The target is a bacterial protein of the nuclear transport factor 2 family, and the binder is a 119-residue nanobody.

Target sequence: MQTTRDLTAIGETVHTYFEGMHLGDTARLRQAFHPQAFLFGYFNDAFCHDSLDAWMREVESTPKPAENGEPFDMRIVATDVTGRVATVKVAALYLGLRFTDYLTLAQFGERWQIVNKAYHHD

Starting nanobody: QVQLQESGGGLVQAGGSLRLSCAASGFTSIIYSNGWYRQAPGKEREFVAWISFDGKLYYADSVKGRFTISRDNAKNTVYLQMNSLKPEDTAVYYCARTDIIGGEIYNYWGQGTQVTVSS

Predicted starting complex, target first:
Amino acid sequence: MQTTRDLTAIGETVHTYFEGMHLGDTARLRQAFHPQAFLFGYFNDAFCHDSLDAWMREVESTPKPAENGEPFDMRIVATDVTGRVATVKVAALYLGLRFTDYLTLAQFGERWQIVNKAYHHD
Amino acid sequence: QVQLQESGGGLVQAGGSLRLSCAASGFTSIIYSNGWYRQAPGKEREFVAWISFDGKLYYADSVKGRFTISRDNAKNTVYLQMNSLKPEDTAVYYCARTDIIGGEIYNYWGQGTQVTVSS
Repeated sequence: MQTTRDLTAIGETVHTYFEGMHLGDTARLRQAFHPQAFLFGYFNDAFCHDSLDAWMREVESTPKPAENGEPFDMRIVATDVTGRVATVKVAALYLGLRFTDYLTLAQFGERWQIVNKAYHHD
Repeated sequence: QVQLQESGGGLVQAGGSLRLSCAASGFTSIIYSNGWYRQAPGKEREFVAWISFDGKLYYADSVKGRFTISRDNAKNTVYLQMNSLKPEDTAVYYCARTDIIGGEIYNYWGQGTQVTVSS
């Protein structure tokens, strides 16, 4: 009961993240992410780290994938939930690159939000 | 088993209107998002409109003010009202659906319906 309900809420948050990325919607992304979330990862072999606010500015300055001919191709690979924390592995096409994301989520009241994204692209 | 069926396409004069429908059958999820994409000959498929599982609406800049997406959950049908049609709206229109079931996300596409806008 609680596990099924948690999986559904996590799925809604991850789908909100996918919509925000594909449609270039920073308000949608802020719904999915905790305000104090950080992003860490590798882009062109360089280690990157960004606050949520910094990343939102990058998204706003980037052409929206949906309006730039990019197909929607984002899916959940695996989800693992323990109590009020979870990890979700994502495979996503974004801006022509094949990303693997490791998302860490936490529950705040009835909501699940992404508190960390670690990423690598092929 | 599951199906998305578009209808309502056709030939229309510039400035005219069409209403596309996308009837869904065989789906069991109660949490889903819907959308419309289009593809003109020689072009990549492009986004037109989207209605999220929580009711938020999105439109491509090229159709804002002219197109309206709506959803009737009781009839399992999504609509695209297209007004003030232009020749550049000529394309095959595909309805799309994303289901959220447990911790999984599933994507489905219809077969497409042709819209042709003559000048």

The site spans helical target residues from L7 to L23, nearby D25 and R28, a mostly loop stretch from A66 to F72, and strand residues from M74 to T79. At the start, the nanobody's CDR1 and CDR2 gather around target E12, H15, E19 and R28, its framework meets H22, L23 and A66, and CDR3 reaches from G11 and H15 to F72 and I76. Numbering is sequential along each chain and follows no antibody scheme. All structures and binding outcomes here are computed, not measured.

## Mutant 1: G102W

G102W ranks worse than the starting design, which remains the incumbent. The CDR3 glycine only brushes target L7 and T8, whereas tryptophan rests against T4. That contact may not repay the cost of fitting such a large ring into the loop.

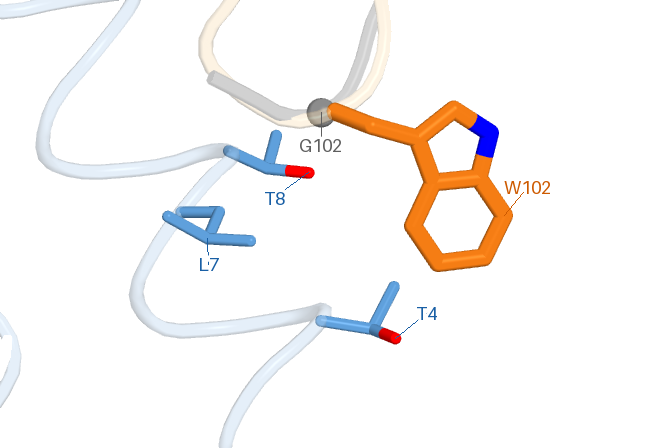
G102W beside target T4, L7 and T8, with the old side chain in gray, the new one in orange and target residues in blue. Here and below, any dashes link polar atoms that lie close in one sampled model; the description keeps to bonds found in a majority of the models.

## Mutant 2: W50K

Predicted binding is far weaker with W50K. The CDR2 tryptophan donates a hydrogen bond to target E19. Lysine could in principle pair with that acid, but the mutant cannot be placed reliably on the target, so its contacts are unknown. A flexible, charged chain is probably a poor substitute for the rigid ring.

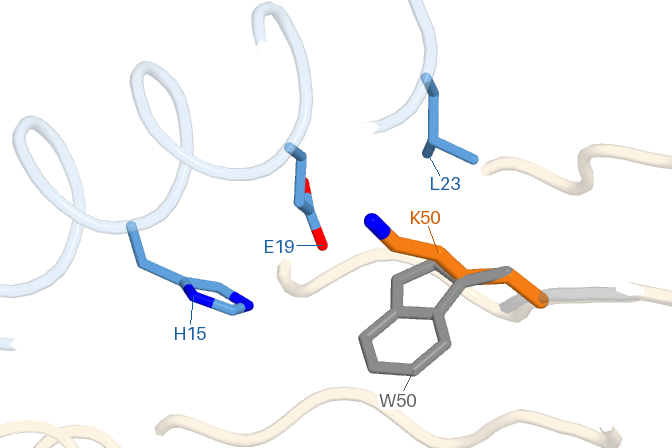
W50K laid onto the earlier design's pose, with target H15, E19 and L23.

## Mutant 3: G103A

G103A is predicted to improve binding and becomes the incumbent. Glycine at this CDR3 position makes only glancing contact with target L7, I76 and T79. Alanine settles against L7 and T79 and forms a backbone-to-backbone hydrogen bond with L7. Its methyl group plausibly fills a small space while steadying the loop.

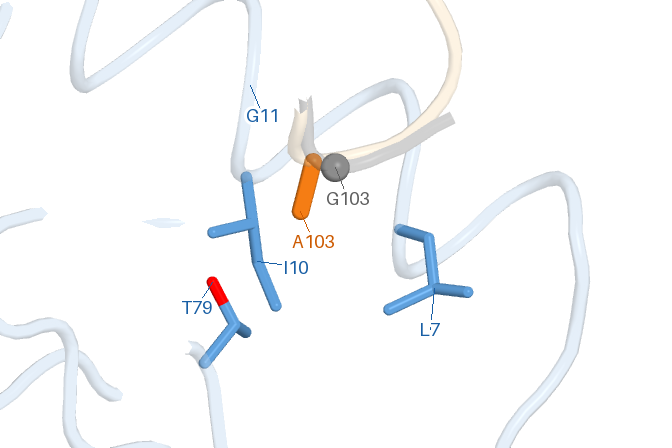
G103A with target L7, I10, G11 and T79.

## Mutant 4: G102L

G102L ranks about level with the incumbent and is not kept. Leucine replaces the glycine's faint contacts with target L7, T8 and G11 by leaning on T4 and L7. Like tryptophan, it reaches T4 without any predicted benefit.

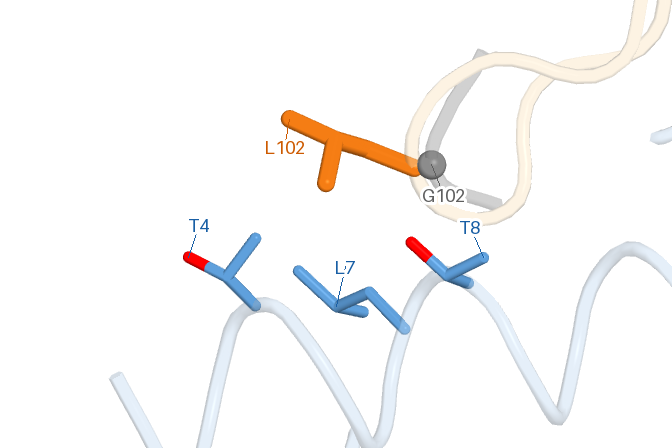
G102L near target T4, L7 and T8.

## Mutant 5: Y58Q

Y58Q is expected to hurt binding greatly. The CDR2 tyrosine lies against target L23 and D25 and hydrogen-bonds to D25. Glutamine still touches L23 and bonds to its backbone and to target R28, but gives up D25. Binder D54 loses its salt bridge to R28, and binder K56 its contact there. These losses appear to outweigh new contacts from binder F47 to target A66 and from binder W50 to target E19 and L23.

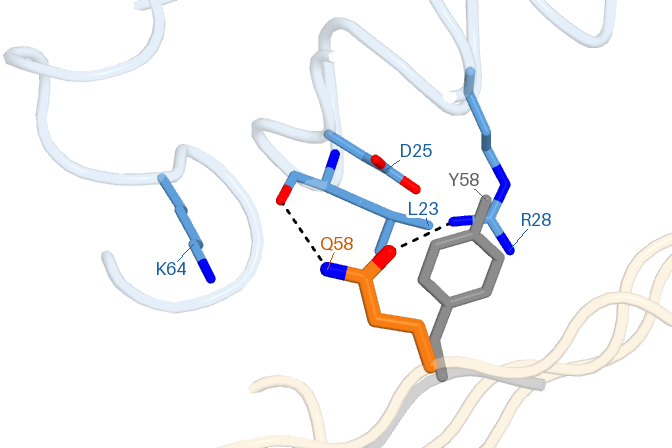
Y58Q among target L23, D25, R28 and K64.

## Mutant 6: W50N

W50N ranks far worse than the incumbent. It removes the tryptophan that bonds to target E19, and no trustworthy bound arrangement emerges. Asparagine and lysine can both donate hydrogen bonds, so the two results suggest that the ring's size and shape matter too.

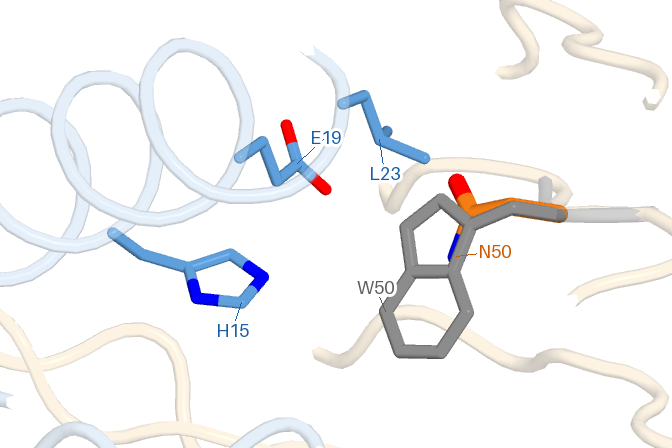
W50N superimposed on the earlier design's pose, beside target H15, E19 and L23.

## Mutant 7: T98S

With T98S, the nanobody is predicted to bind more tightly, and the incumbent becomes T98S+G103A. Threonine in CDR3 sits against target H15, while serine only grazes H15 and F72. These lighter contacts do not explain the gain.

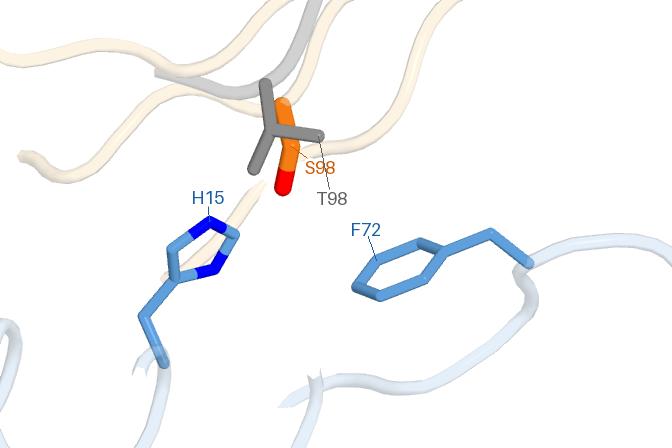
T98S with target H15 and F72.

## Mutant 8: E104L

E104L leaves predicted binding essentially unchanged and is set aside. Both side chains at this CDR3 position just skim target I76, suggesting that its charge matters little. Added contacts from binder W50 to target E19 and from binder W109 to target P71 bring no evident advantage.

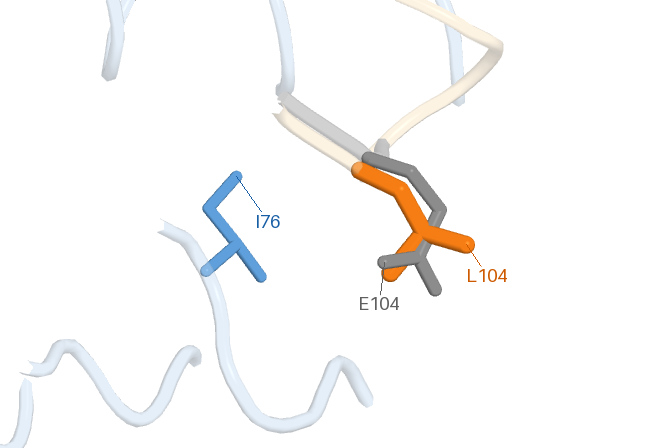
E104L next to target I76.

## Mutant 9: I30D

I30D ranks better and is carried forward, making I30D+T98S+G103A the incumbent. Neither residue at this CDR1 position keeps a consistent contact with the target, so the contacts offer no explanation. An indirect effect on loop shape or surface polarity is possible.

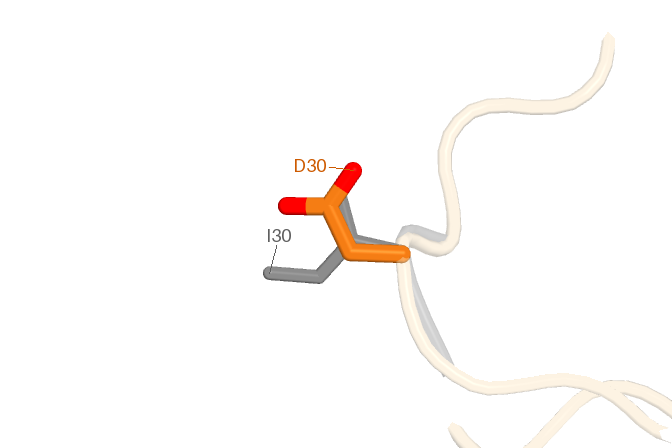
I30D, with no target residue close enough to be drawn.

## Mutant 10: I100T

I100T is predicted to impair binding severely. The CDR3 isoleucine covers target G11, E12 and H15. Threonine keeps G11 and hydrogen-bonds to H15, but loses E12. Binder S98, which in the current incumbent has a hydrogen bond to H15, loses that bond. A new salt bridge from binder K56 to target D25 and a hydrogen bond from binder Y58 to target R28 do not compensate. The smaller, more polar side chain probably covers this helix face less well.

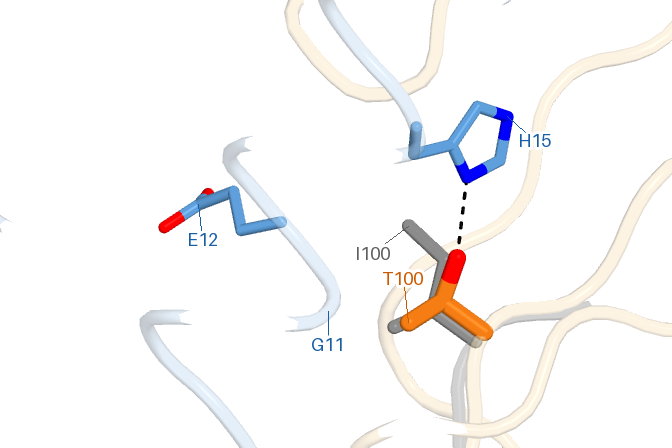
I100T against target G11, E12 and H15.

## Mutant 11: N107I

N107I makes no appreciable difference to the ranking, so the incumbent stands. The CDR3 asparagine contacts target F72 and hydrogen-bonds to the backbone of M74, while isoleucine retains only F72. Either the bond contributes little or a more hydrophobic contact with the ring offsets its loss.

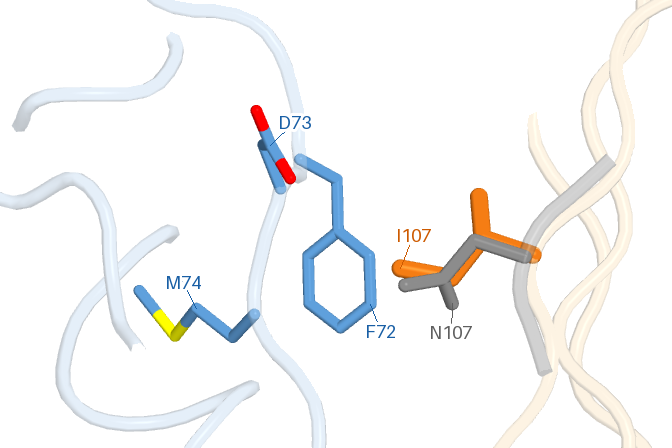
N107I alongside target F72, D73 and M74.

## Mutant 12: Y58S

The Y58S mutant is predicted to bind more weakly. Serine forms a hydrogen bond to target R28 but loses the tyrosine's contacts with L23 and D25. The salt bridge from binder D54 to R28 disappears again. Binder W50 leaves target L23 and F72 while gaining contact with E19, and binder S33 gains contact with target H15. The tyrosine may therefore help position its neighbours as well.

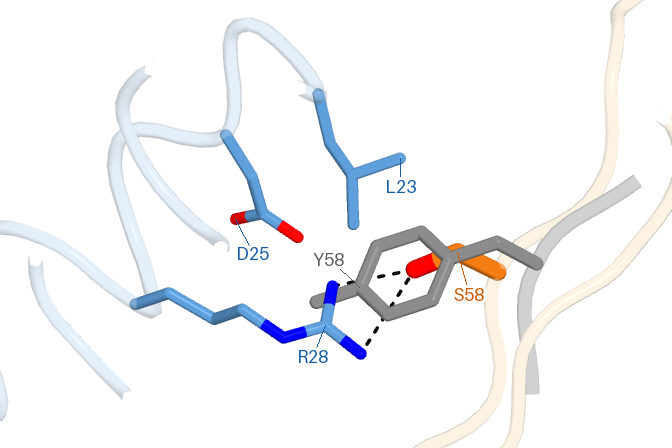
Y58S with target L23, D25 and R28.

## Mutant 13: A103V

A103V ranks worse, and alanine stays. Valine keeps target L7 and T79 and adds I10, but the backbone hydrogen bond to L7 is gone. The branched side chain may hold the loop too far from the helix for that bond to form.

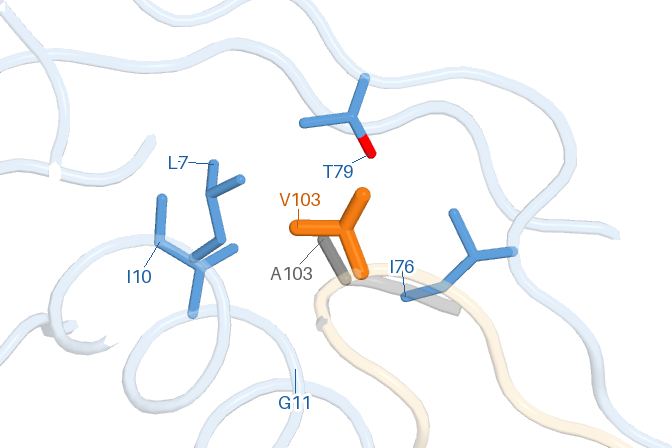
A103V amid target L7, I10, G11, I76 and T79.

## Mutant 14: Y58V

Predicted binding is much weaker for Y58V. Valine preserves contact with target L23 but none with D25. Binder W50 gains contact with target E19 and loses F72, and binder K56 bonds to target Q31. All three replacements of the tyrosine lose D25, which points to the value of a ring long enough to cover L23 and deliver a hydroxyl to that acid.

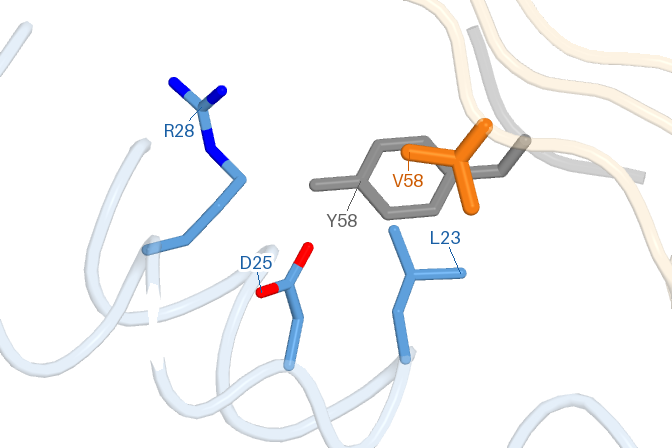
Y58V near target L23, D25 and R28.

## Mutant 15: I100L

I100L ranks far worse than the incumbent. Leucine still meets target G11 and E12 but loses H15, and binder A103 loses its backbone bond to target L7. A salt bridge from binder K56 to target D25 again fails to make up the difference. Leucine matches isoleucine's size and threonine its branching, so the position seems to need both hydrophobic bulk and a particular shape.

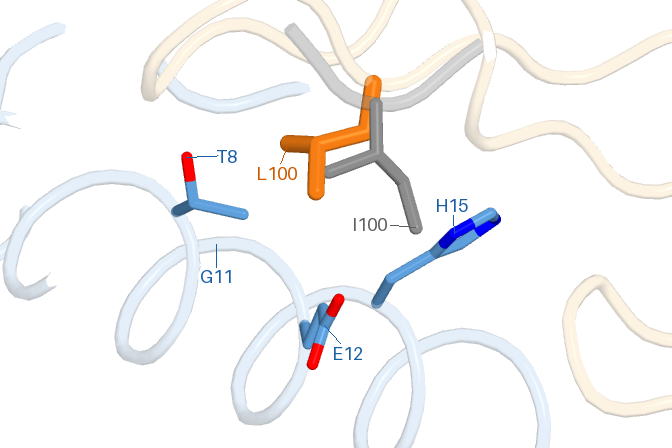
I100L with target T8, G11, E12 and H15.

## The final design

The best design overall is I30D+T98S+G103A. It ranks far better than the start, and its interface is predicted with confidence.

Final sequence: QVQLQESGGGLVQAGGSLRLSCAASGFTSDIYSNGWYRQAPGKEREFVAWISFDGKLYYADSVKGRFTISRDNAKNTVYLQMNSLKPEDTAVYYCARSDIIGAEIYNYWGQGTQVTVSS

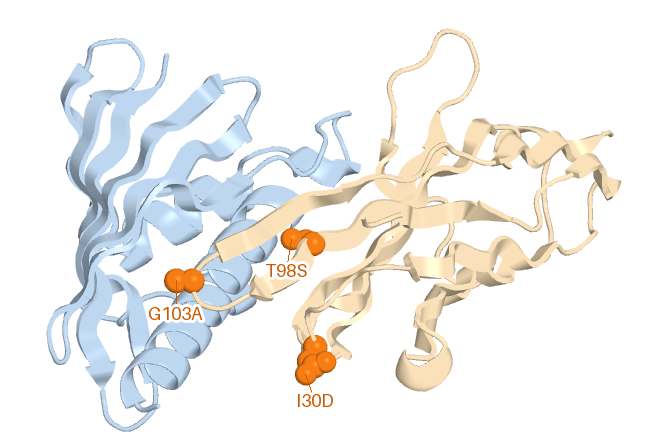
The whole final complex, with the target in pale blue, the binder in pale orange and the side chains of I30D+T98S+G103A as orange spheres.

## What this target wants

The predictions favor keeping three binder residues above all. W50 supplies a large ring that bonds to target E19 and, in the final design, touches L23 and F72. Y58 covers target L23 and bonds to D25. I100 fits a hydrophobic, beta-branched side chain over target G11, E12 and H15. Every replacement tried at these positions ranks worse, usually by a wide margin.

In CDR3, small residues are favored at two binder positions: alanine at 103, close enough to bond to the backbone of target L7, and serine at 98, which bonds to target H15 in the final model. Aspartate is preferred to isoleucine at binder position 30, for no reason visible in the contacts.

The modelled interface also includes polar links from binder S33 and S52 to target E19, binder Y37 to target H22, and binder S52 and D54 to target R28. Binder F47 covers target L23 and A66, and binder I105 lies among target V14, H15, F18 and I76. None of these binder positions is mutated here, so their individual importance is untested.

Hydrophobic replacements at binder positions 102, 104 and 107 bring no predicted gain. The predictions argue against tryptophan at 102, valine at 103, and trading the close fit of W50, Y58 or I100 for the prospect of a new polar contact.